# Substitutions in an antibody Fv directed at an anti-sigma factor antagonist

The target is an anti-sigma factor antagonist from Bacteroidota, with the sequence: MDYSSKIDSGALILSLQGNLIGEEVGVALLKEADQAIGEGIKYCIIDINEVKYINSSGIGVLITILTKFRNQSGEVCIVNPSEHVKKLLIITKLNAIFNIESTVAEAILKLKS

The starting Fv, numbered sequentially along each chain, is: VH: QVQLQESGPGLVKPSETLSLTCTVSGFSVSSYDWHWVRQAPGKGLEWLGVIDKDGDTYYNTPFTSRLTISVDTSKNQFSLKLSSVTAADTAVYYCAREDPPSLDHWGQGTLVTVSS VL: EIVLTQSPDFQSVTPKEKVTITCRASQSVVVIIHWYQQKPDQSPKLLIKHTSQLESGIPSRFSGSGSGTDFTLTINSLEAEDAATYYCQQYYGNLLTFGQGTKLEIK

Backbone model:
Amino acid sequence: MDYSSKIDSGALILSLQGNLIGEEVGVALLKEADQAIGEGIKYCIIDINEVKYINSSGIGVLITILTKFRNQSGEVCIVNPSEHVKKLLIITKLNAIFNIESTVAEAILKLKS
Amino acid sequence: QVQLQESGPGLVKPSETLSLTCTVSGFSVSSYDWHWVRQAPGKGLEWLGVIDKDGDTYYNTPFTSRLTISVDTSKNQFSLKLSSVTAADTAVYYCAREDPPSLDHWGQGTLVTVSS
Amino acid sequence: EIVLTQSPDFQSVTPKEKVTITCRASQSVVVIIHWYQQKPDQSPKLLIKHTSQLESGIPSRFSGSGSGTDFTLTINSLEAEDAATYYCQQYYGNLLTFGQGTKLEIK
């Protein structure tokens, strides 16, 4: 599991790759979220276009990121879920909890509207 | 403010059908998913089932053959019918609104006793 | 079927202490937990949704955490009014389940 991070258009963008099942990447992602929040960033975009598999531990990381930003009156958007991941979000009702968009550009518009 | 109020008979005879209505005020019954939950005296919460905003129902496994949940949009109400009751169905019955997937508003509950 | 097992079933607690209640899911498909407080002769009240998000009007001494199959509710400085029964709840595949409950009493 690899990731990249950047700040763009006032949002933290986390681009994830591989399988979201690891504990070590989860810690790193939460640290990125905490750092961005400390710098006054209120919006986070999690691009999962390259995520092939996700388990309950990985979902827990996403929920923790969501909670961190919402506790600062911010918001999170998930971008580009595969069909497999999208079905998982529906059966757990996470599709009712997260904003889900097709592209990073759409996510930025949604979060800043 | 959203308010939920359960109503119905407090006493039901064994083998008969328990019938309760939840009256919703402050919001349209067609805009949310609505749940029934019960609690036997001294026991924990037991989920019975849900009717979603599309009218589809999902029931907890032990109740699939006995439980019917329905909605009446003209009265802004939803209802529970539980057939073939026994003393084991004695409980406080709650209606609740879903804020997906948590239950953010609850009625005050109504005790239904199943006894001869 | 998914079962939520809370621990402990009962705890006698002292004001100002930190109290932790656990909720364990029988299957790893459970990814979020919601917590309810029920005081005697009252309806349940939503405390925490989505594992860790405080519901509006809930005191900040309450917090939630967890992942995988293990979830916790923490009361960082217990107050006498927190004597109640606490329930965890999950949702998966159109079925909703509660834990069996944890009763807190004040010493």

All structures and binding outcomes described here are computed predictions, not experimental measurements.

## The light-chain CDR1 and CDR3 loops

The first step substitutes S to T at light-chain position 28 and I to R at 32. For this variant, predicted binding deteriorates sharply. Light-chain S28 originally hydrogen-bonds through its backbone to target S56, and light-chain I32 rests against target I63, but the variant cannot be placed reliably. A charge may be unwelcome on this nonpolar surface, although neither substitution is tested alone.

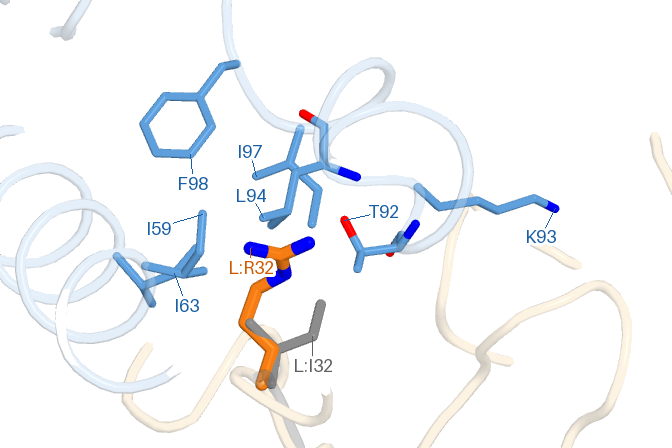
Light-chain I to R at position 32, overlaid on the earlier pose near target I59, I63 and L94, with the old side chain gray, the new one orange and target residues blue. The close-ups each come from a single predicted structure, whose polar contacts are dashed; a bond that most other predictions lack is treated as absent in the text.

The next step substitutes V to D at light-chain position 29 and G to D at 93. The variant's predicted binding outperforms that of the start, and it becomes the working design. Position 29 exchanges a marginal contact with target T92 for others with target Y53, N55 and S56, while position 93 keeps its backbone hydrogen bond to target I91. The pose also shifts: light-chain V30 meets target L88, light-chain I32 moves from target I63 to I59, and light-chain V31 leaves target S56 and I59. The gain may reflect this rearrangement and cannot be assigned to either aspartate.

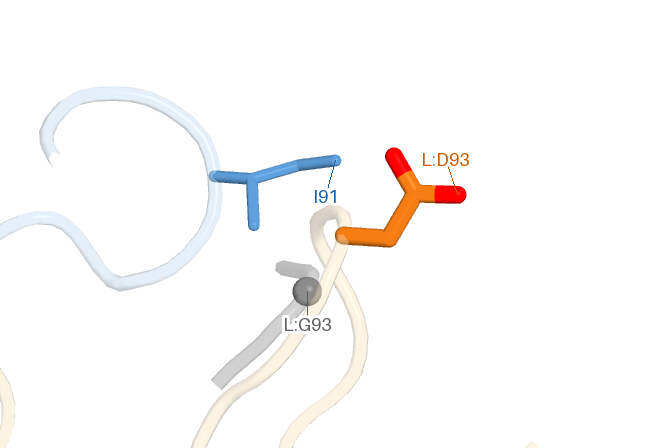
Light-chain G to D at position 93, beside target I91.

## The paired CDR3 loops

In this binder, P to I at heavy-chain position 100 with Y to Q at light-chain position 92 greatly reduces predicted binding. The proline lies against target A96 and I97, and the tyrosine against target I91 and T92. No dependable pose remains, perhaps because the loop loses rigidity, the interface loses an aromatic surface, or both.

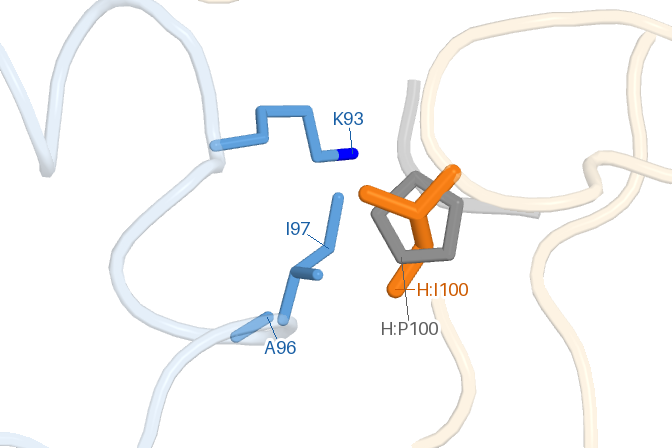
Heavy-chain P to I at position 100, with target K93, A96 and I97.

Following P to Y at heavy-chain position 101 and Y to V at light-chain position 92, the modelled complex shows severely impaired binding. The original residues contact target K93 and target I91 and T92, respectively, whereas the variant's placement is uncertain. Added bulk at one site or lost coverage at the other could be responsible.

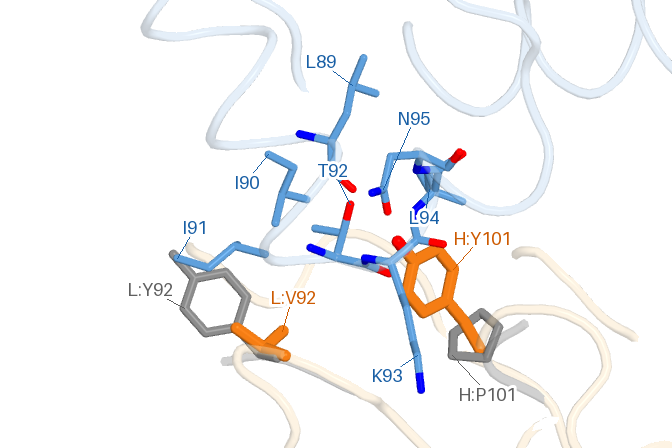
Heavy-chain P to Y at position 101 and light-chain Y to V at 92, overlaid on the earlier pose near target I91, T92 and K93.

## Around the light-chain CDR1 and CDR2 loops

Per the model, D to F at light-chain position 29 probably leaves recognition of the target intact. The aspartate only grazes target Y53, N55 and S56, and phenylalanine finds no lasting partner. As the pose shifts, packing is exchanged elsewhere, with light-chain H50 moving from target I63 to I97. The working design keeps its aspartate.

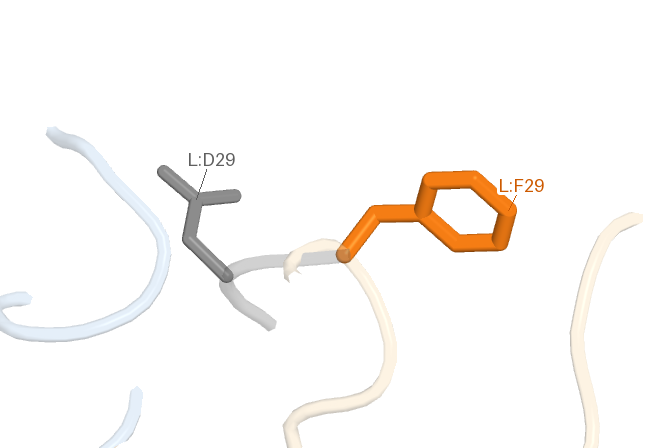
Light-chain D to F at position 29, with the old binder overlaid on the new pose and no target residue near enough to draw.

The binder carrying D to A at heavy-chain position 99 and Q to I at light-chain position 53 roughly matches the working design in predicted binding. Neither residue at 99 steadily engages the target. Light-chain Q53 packs against target I63 and hydrogen-bonds to its backbone and to target T67, whereas isoleucine merely brushes this helix. A new backbone bond between light-chain D29 and target S56 may compensate. Neither substitution is retained at this step.

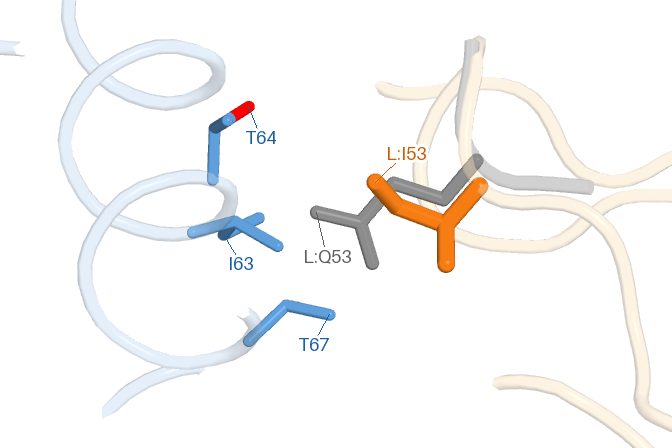
Light-chain Q to I at position 53, with target I63, T64 and T67.

For the variant with I to F at light-chain position 32 and Q to S at 53, binding is expected to deteriorate. Phenylalanine keeps the contacts with target I59 and L94 and adds target I63, while serine loses those of the glutamine. The ring may fit awkwardly or the serine may be too short; either way, extra contact at one position does not ensure a better design.

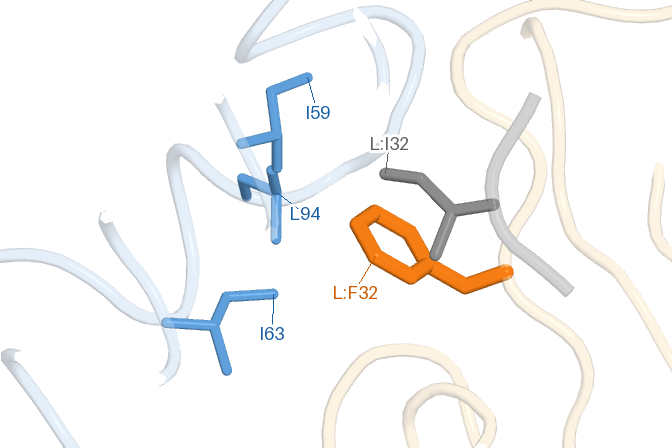
Light-chain I to F at position 32, with target I59, I63 and L94.

With I to V at light-chain position 33 and Q to T at 53, computed binding parallels that of the working design, which is kept. Position 33 has no stable target contact in either form, and threonine only skims target I63 and T67. Light-chain D29 again gains backbone bonding to target S56, possibly offsetting the glutamine's lost hydrogen bonds.

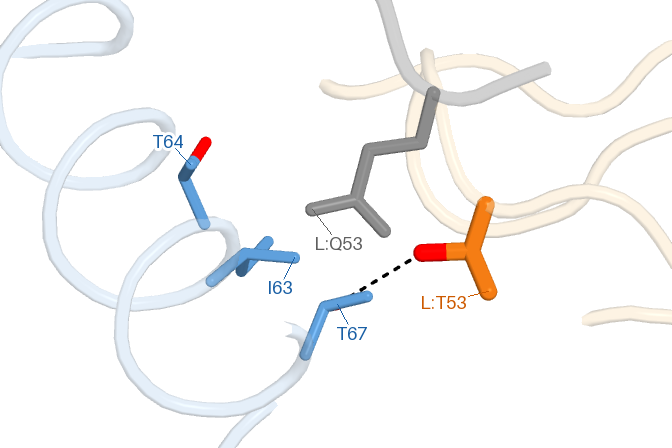
Light-chain Q to T at position 53, with target I63, T64 and T67.

## The surroundings of target K93

In this binder, D to R at heavy-chain position 33, in CDR1, drastically reduces predicted binding. The aspartate forms a salt bridge with target K93, and the variant has no reliable pose. Charge reversal most plausibly turns attraction to the lysine into repulsion.

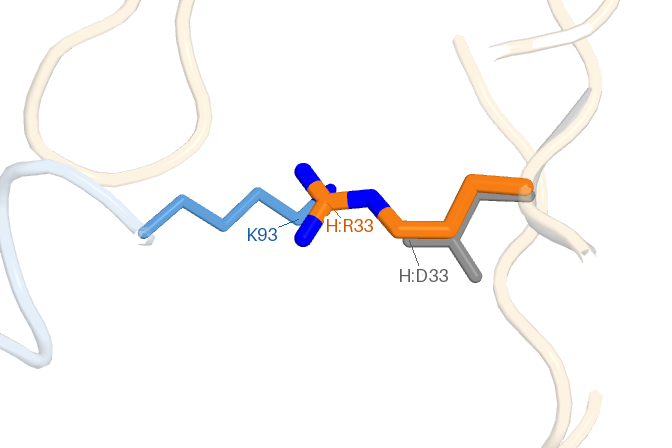
Heavy-chain D to R at position 33, overlaid on the earlier pose beside target K93.

Following P to Q at heavy-chain position 101 and D to Y at light-chain position 29, the complex shows weaker predicted binding. Glutamine keeps the proline's contact with target K93, reaches target I97 and hydrogen-bonds to the backbone of target T92, but heavy-chain E98 stops packing against the lysine. The tyrosine only grazes target S56. Since position 29 tolerates phenylalanine, losing the proline is the likelier cause, though this remains an inference.

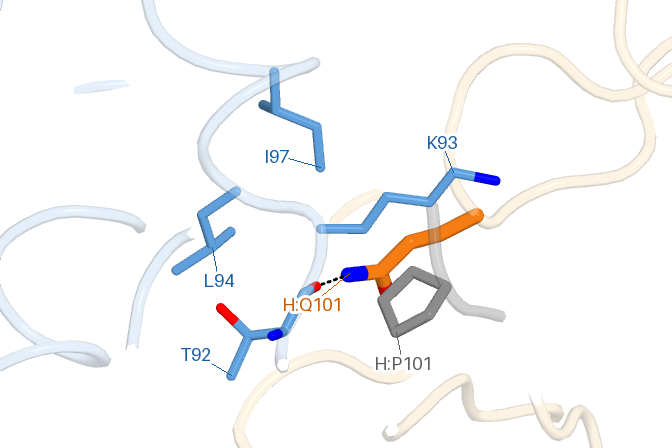
Heavy-chain P to Q at position 101, with target T92, K93 and I97.

Per the model, Q to I at light-chain position 53 with Y to W at 91 probably enhances recognition, and both enter the working design. Tyrosine contacts target T92 and K93, while tryptophan here lies against the lysine alone. Isoleucine again gives up the glutamine's hydrogen bonds, and light-chain D29 gains backbone bonding to target S56. The broader ring may better cover the lysine's aliphatic stem, which would fit the isoleucine's earlier appearance in a neutral pair, but tryptophan is never tested alone.

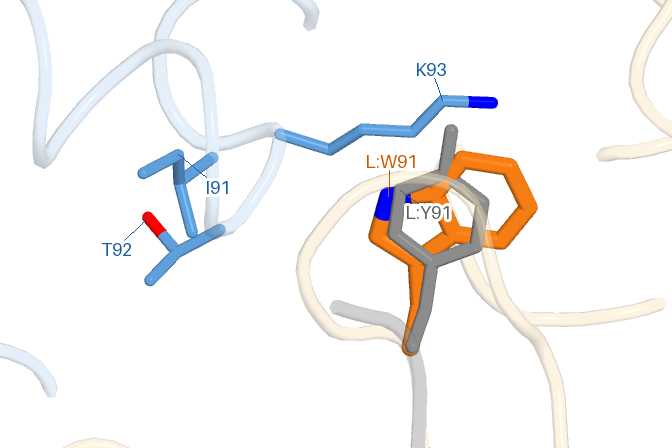
Light-chain Y to W at position 91, with target I91, T92 and K93.

The binder carrying only P to Y at heavy-chain position 101 falls far below the working design in predicted binding. Proline sits against target K93, and with tyrosine no trustworthy pose emerges. This substitution is thus damaging by itself, presumably because it crowds the lysine or reshapes the loop.

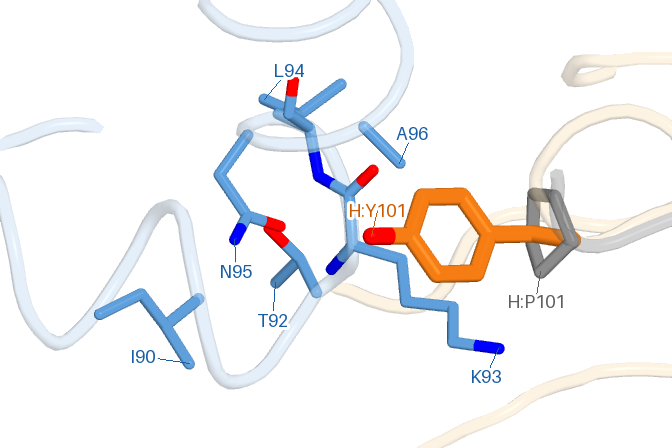
Heavy-chain P to Y at position 101, overlaid on the earlier pose near target T92, K93 and A96.

## The target helix from S56 to T67 and its neighbours

For the variant with I to Q at light-chain position 32, predicted binding improves, and the substitution is carried forward. Isoleucine contacts target S56 and I59, whereas glutamine hydrogen-bonds to the backbone of target S56 and lies along target I59 and I63. It appears to suit this mixed surface by offering methylene groups for packing and an amide for the backbone.

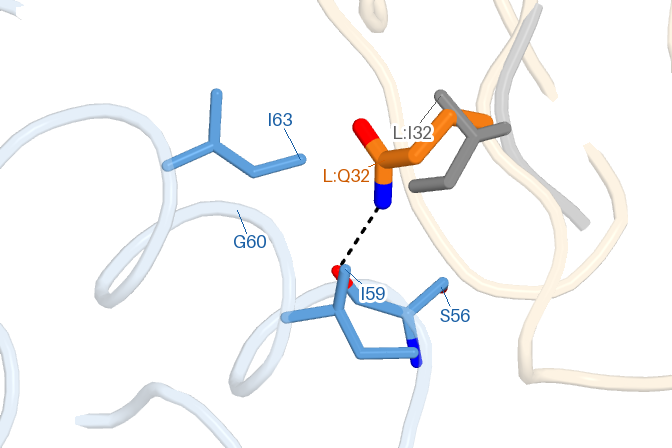
Light-chain I to Q at position 32, with target S56, I59, G60 and I63.

With Q to S at light-chain position 32, modelled binding underperforms that of the working design. The bond to target S56 and the packing against target I63 disappear, leaving a faint contact with target I59. Polarity without sufficient reach seems inadequate here.

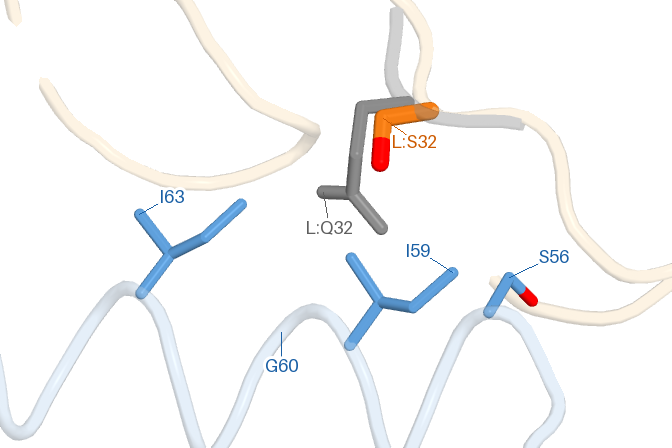
Light-chain Q to S at position 32, with target S56, I59, G60 and I63.

In this binder, I to P at light-chain position 53 with D to T at 93 reduces predicted binding. The isoleucine by now rests against target T67, a contact that proline loses, while threonine preserves the backbone bond to target I91. Lost packing or a constrained CDR2 backbone could explain the decline, but an effect of threonine cannot be excluded.

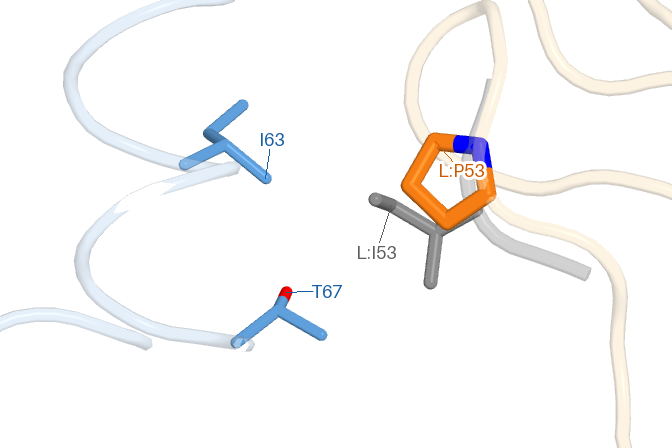
Light-chain I to P at position 53, with target I63 and T67.

Following P to W at heavy-chain position 101 and V to W at light-chain position 30, the complex shows greatly impaired predicted binding. Proline fits against target K93 and valine against target L88 and T92, and the variant cannot be positioned with confidence. Either tryptophan may be too large, as tyrosine seems to be at 101.

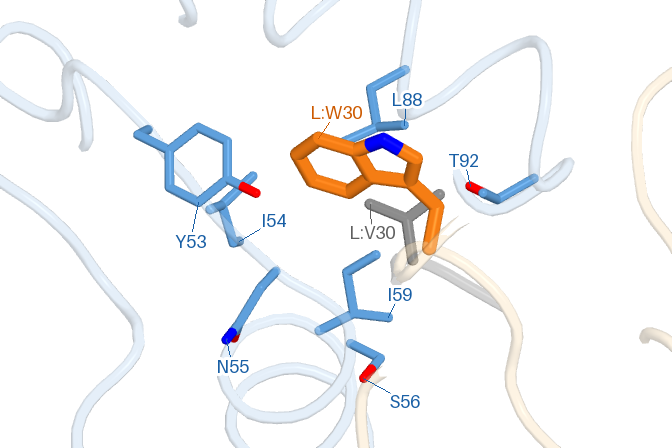
Light-chain V to W at position 30, with target residues including I59, L88 and T92.

## The interface as a whole

The best design overall carries light-chain D29, Q32, I53, W91 and D93, and is predicted to bind far better than the start, with a confidently modelled interface. Its sequence is: VH: QVQLQESGPGLVKPSETLSLTCTVSGFSVSSYDWHWVRQAPGKGLEWLGVIDKDGDTYYNTPFTSRLTISVDTSKNQFSLKLSSVTAADTAVYYCAREDPPSLDHWGQGTLVTVSS VL: EIVLTQSPDFQSVTPKEKVTITCRASQSDVVQIHWYQQKPDQSPKLLIKHTSILESGIPSRFSGSGSGTDFTLTINSLEAEDAATYYCQQWYDNLLTFGQGTKLEIK

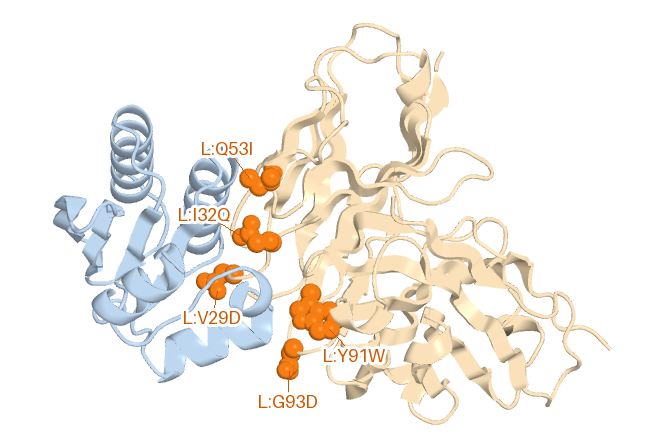
The final complex, with the target pale blue, the binder pale orange and side chains that differ from the start as orange spheres.

The predictions favor a binder that surrounds target K93 with both negative charge and nonpolar surface. Heavy-chain D33 and E98 supply the salt bridges, while heavy-chain P101 and an aromatic residue at light-chain 91, tryptophan in the best design, pack against the lysine. Alongside them, heavy-chain P100 covers target A96 and I97, light-chain Y92 covers target I91, and the compact light-chain V30 meets target L88 and T92.

On the neighbouring helix, they favor glutamine at light-chain 32, which both packs against target I59 and I63 and bonds to the backbone of target S56. Light-chain positions 29 and 93 contribute mainly backbone hydrogen bonds, although the final D29 also bonds to target Y53. Light-chain 53 accommodates glutamine, isoleucine or threonine.

The clearest things to avoid are a positive charge at heavy-chain 33, a bulky aromatic at heavy-chain 101 and a side chain as short as serine at light-chain 32. Replacing heavy-chain P100 or light-chain V30 or Y92, placing arginine or phenylalanine at light-chain 32, and placing serine or proline at light-chain 53 also accompany poorer predicted binding, though that evidence comes only from paired substitutions.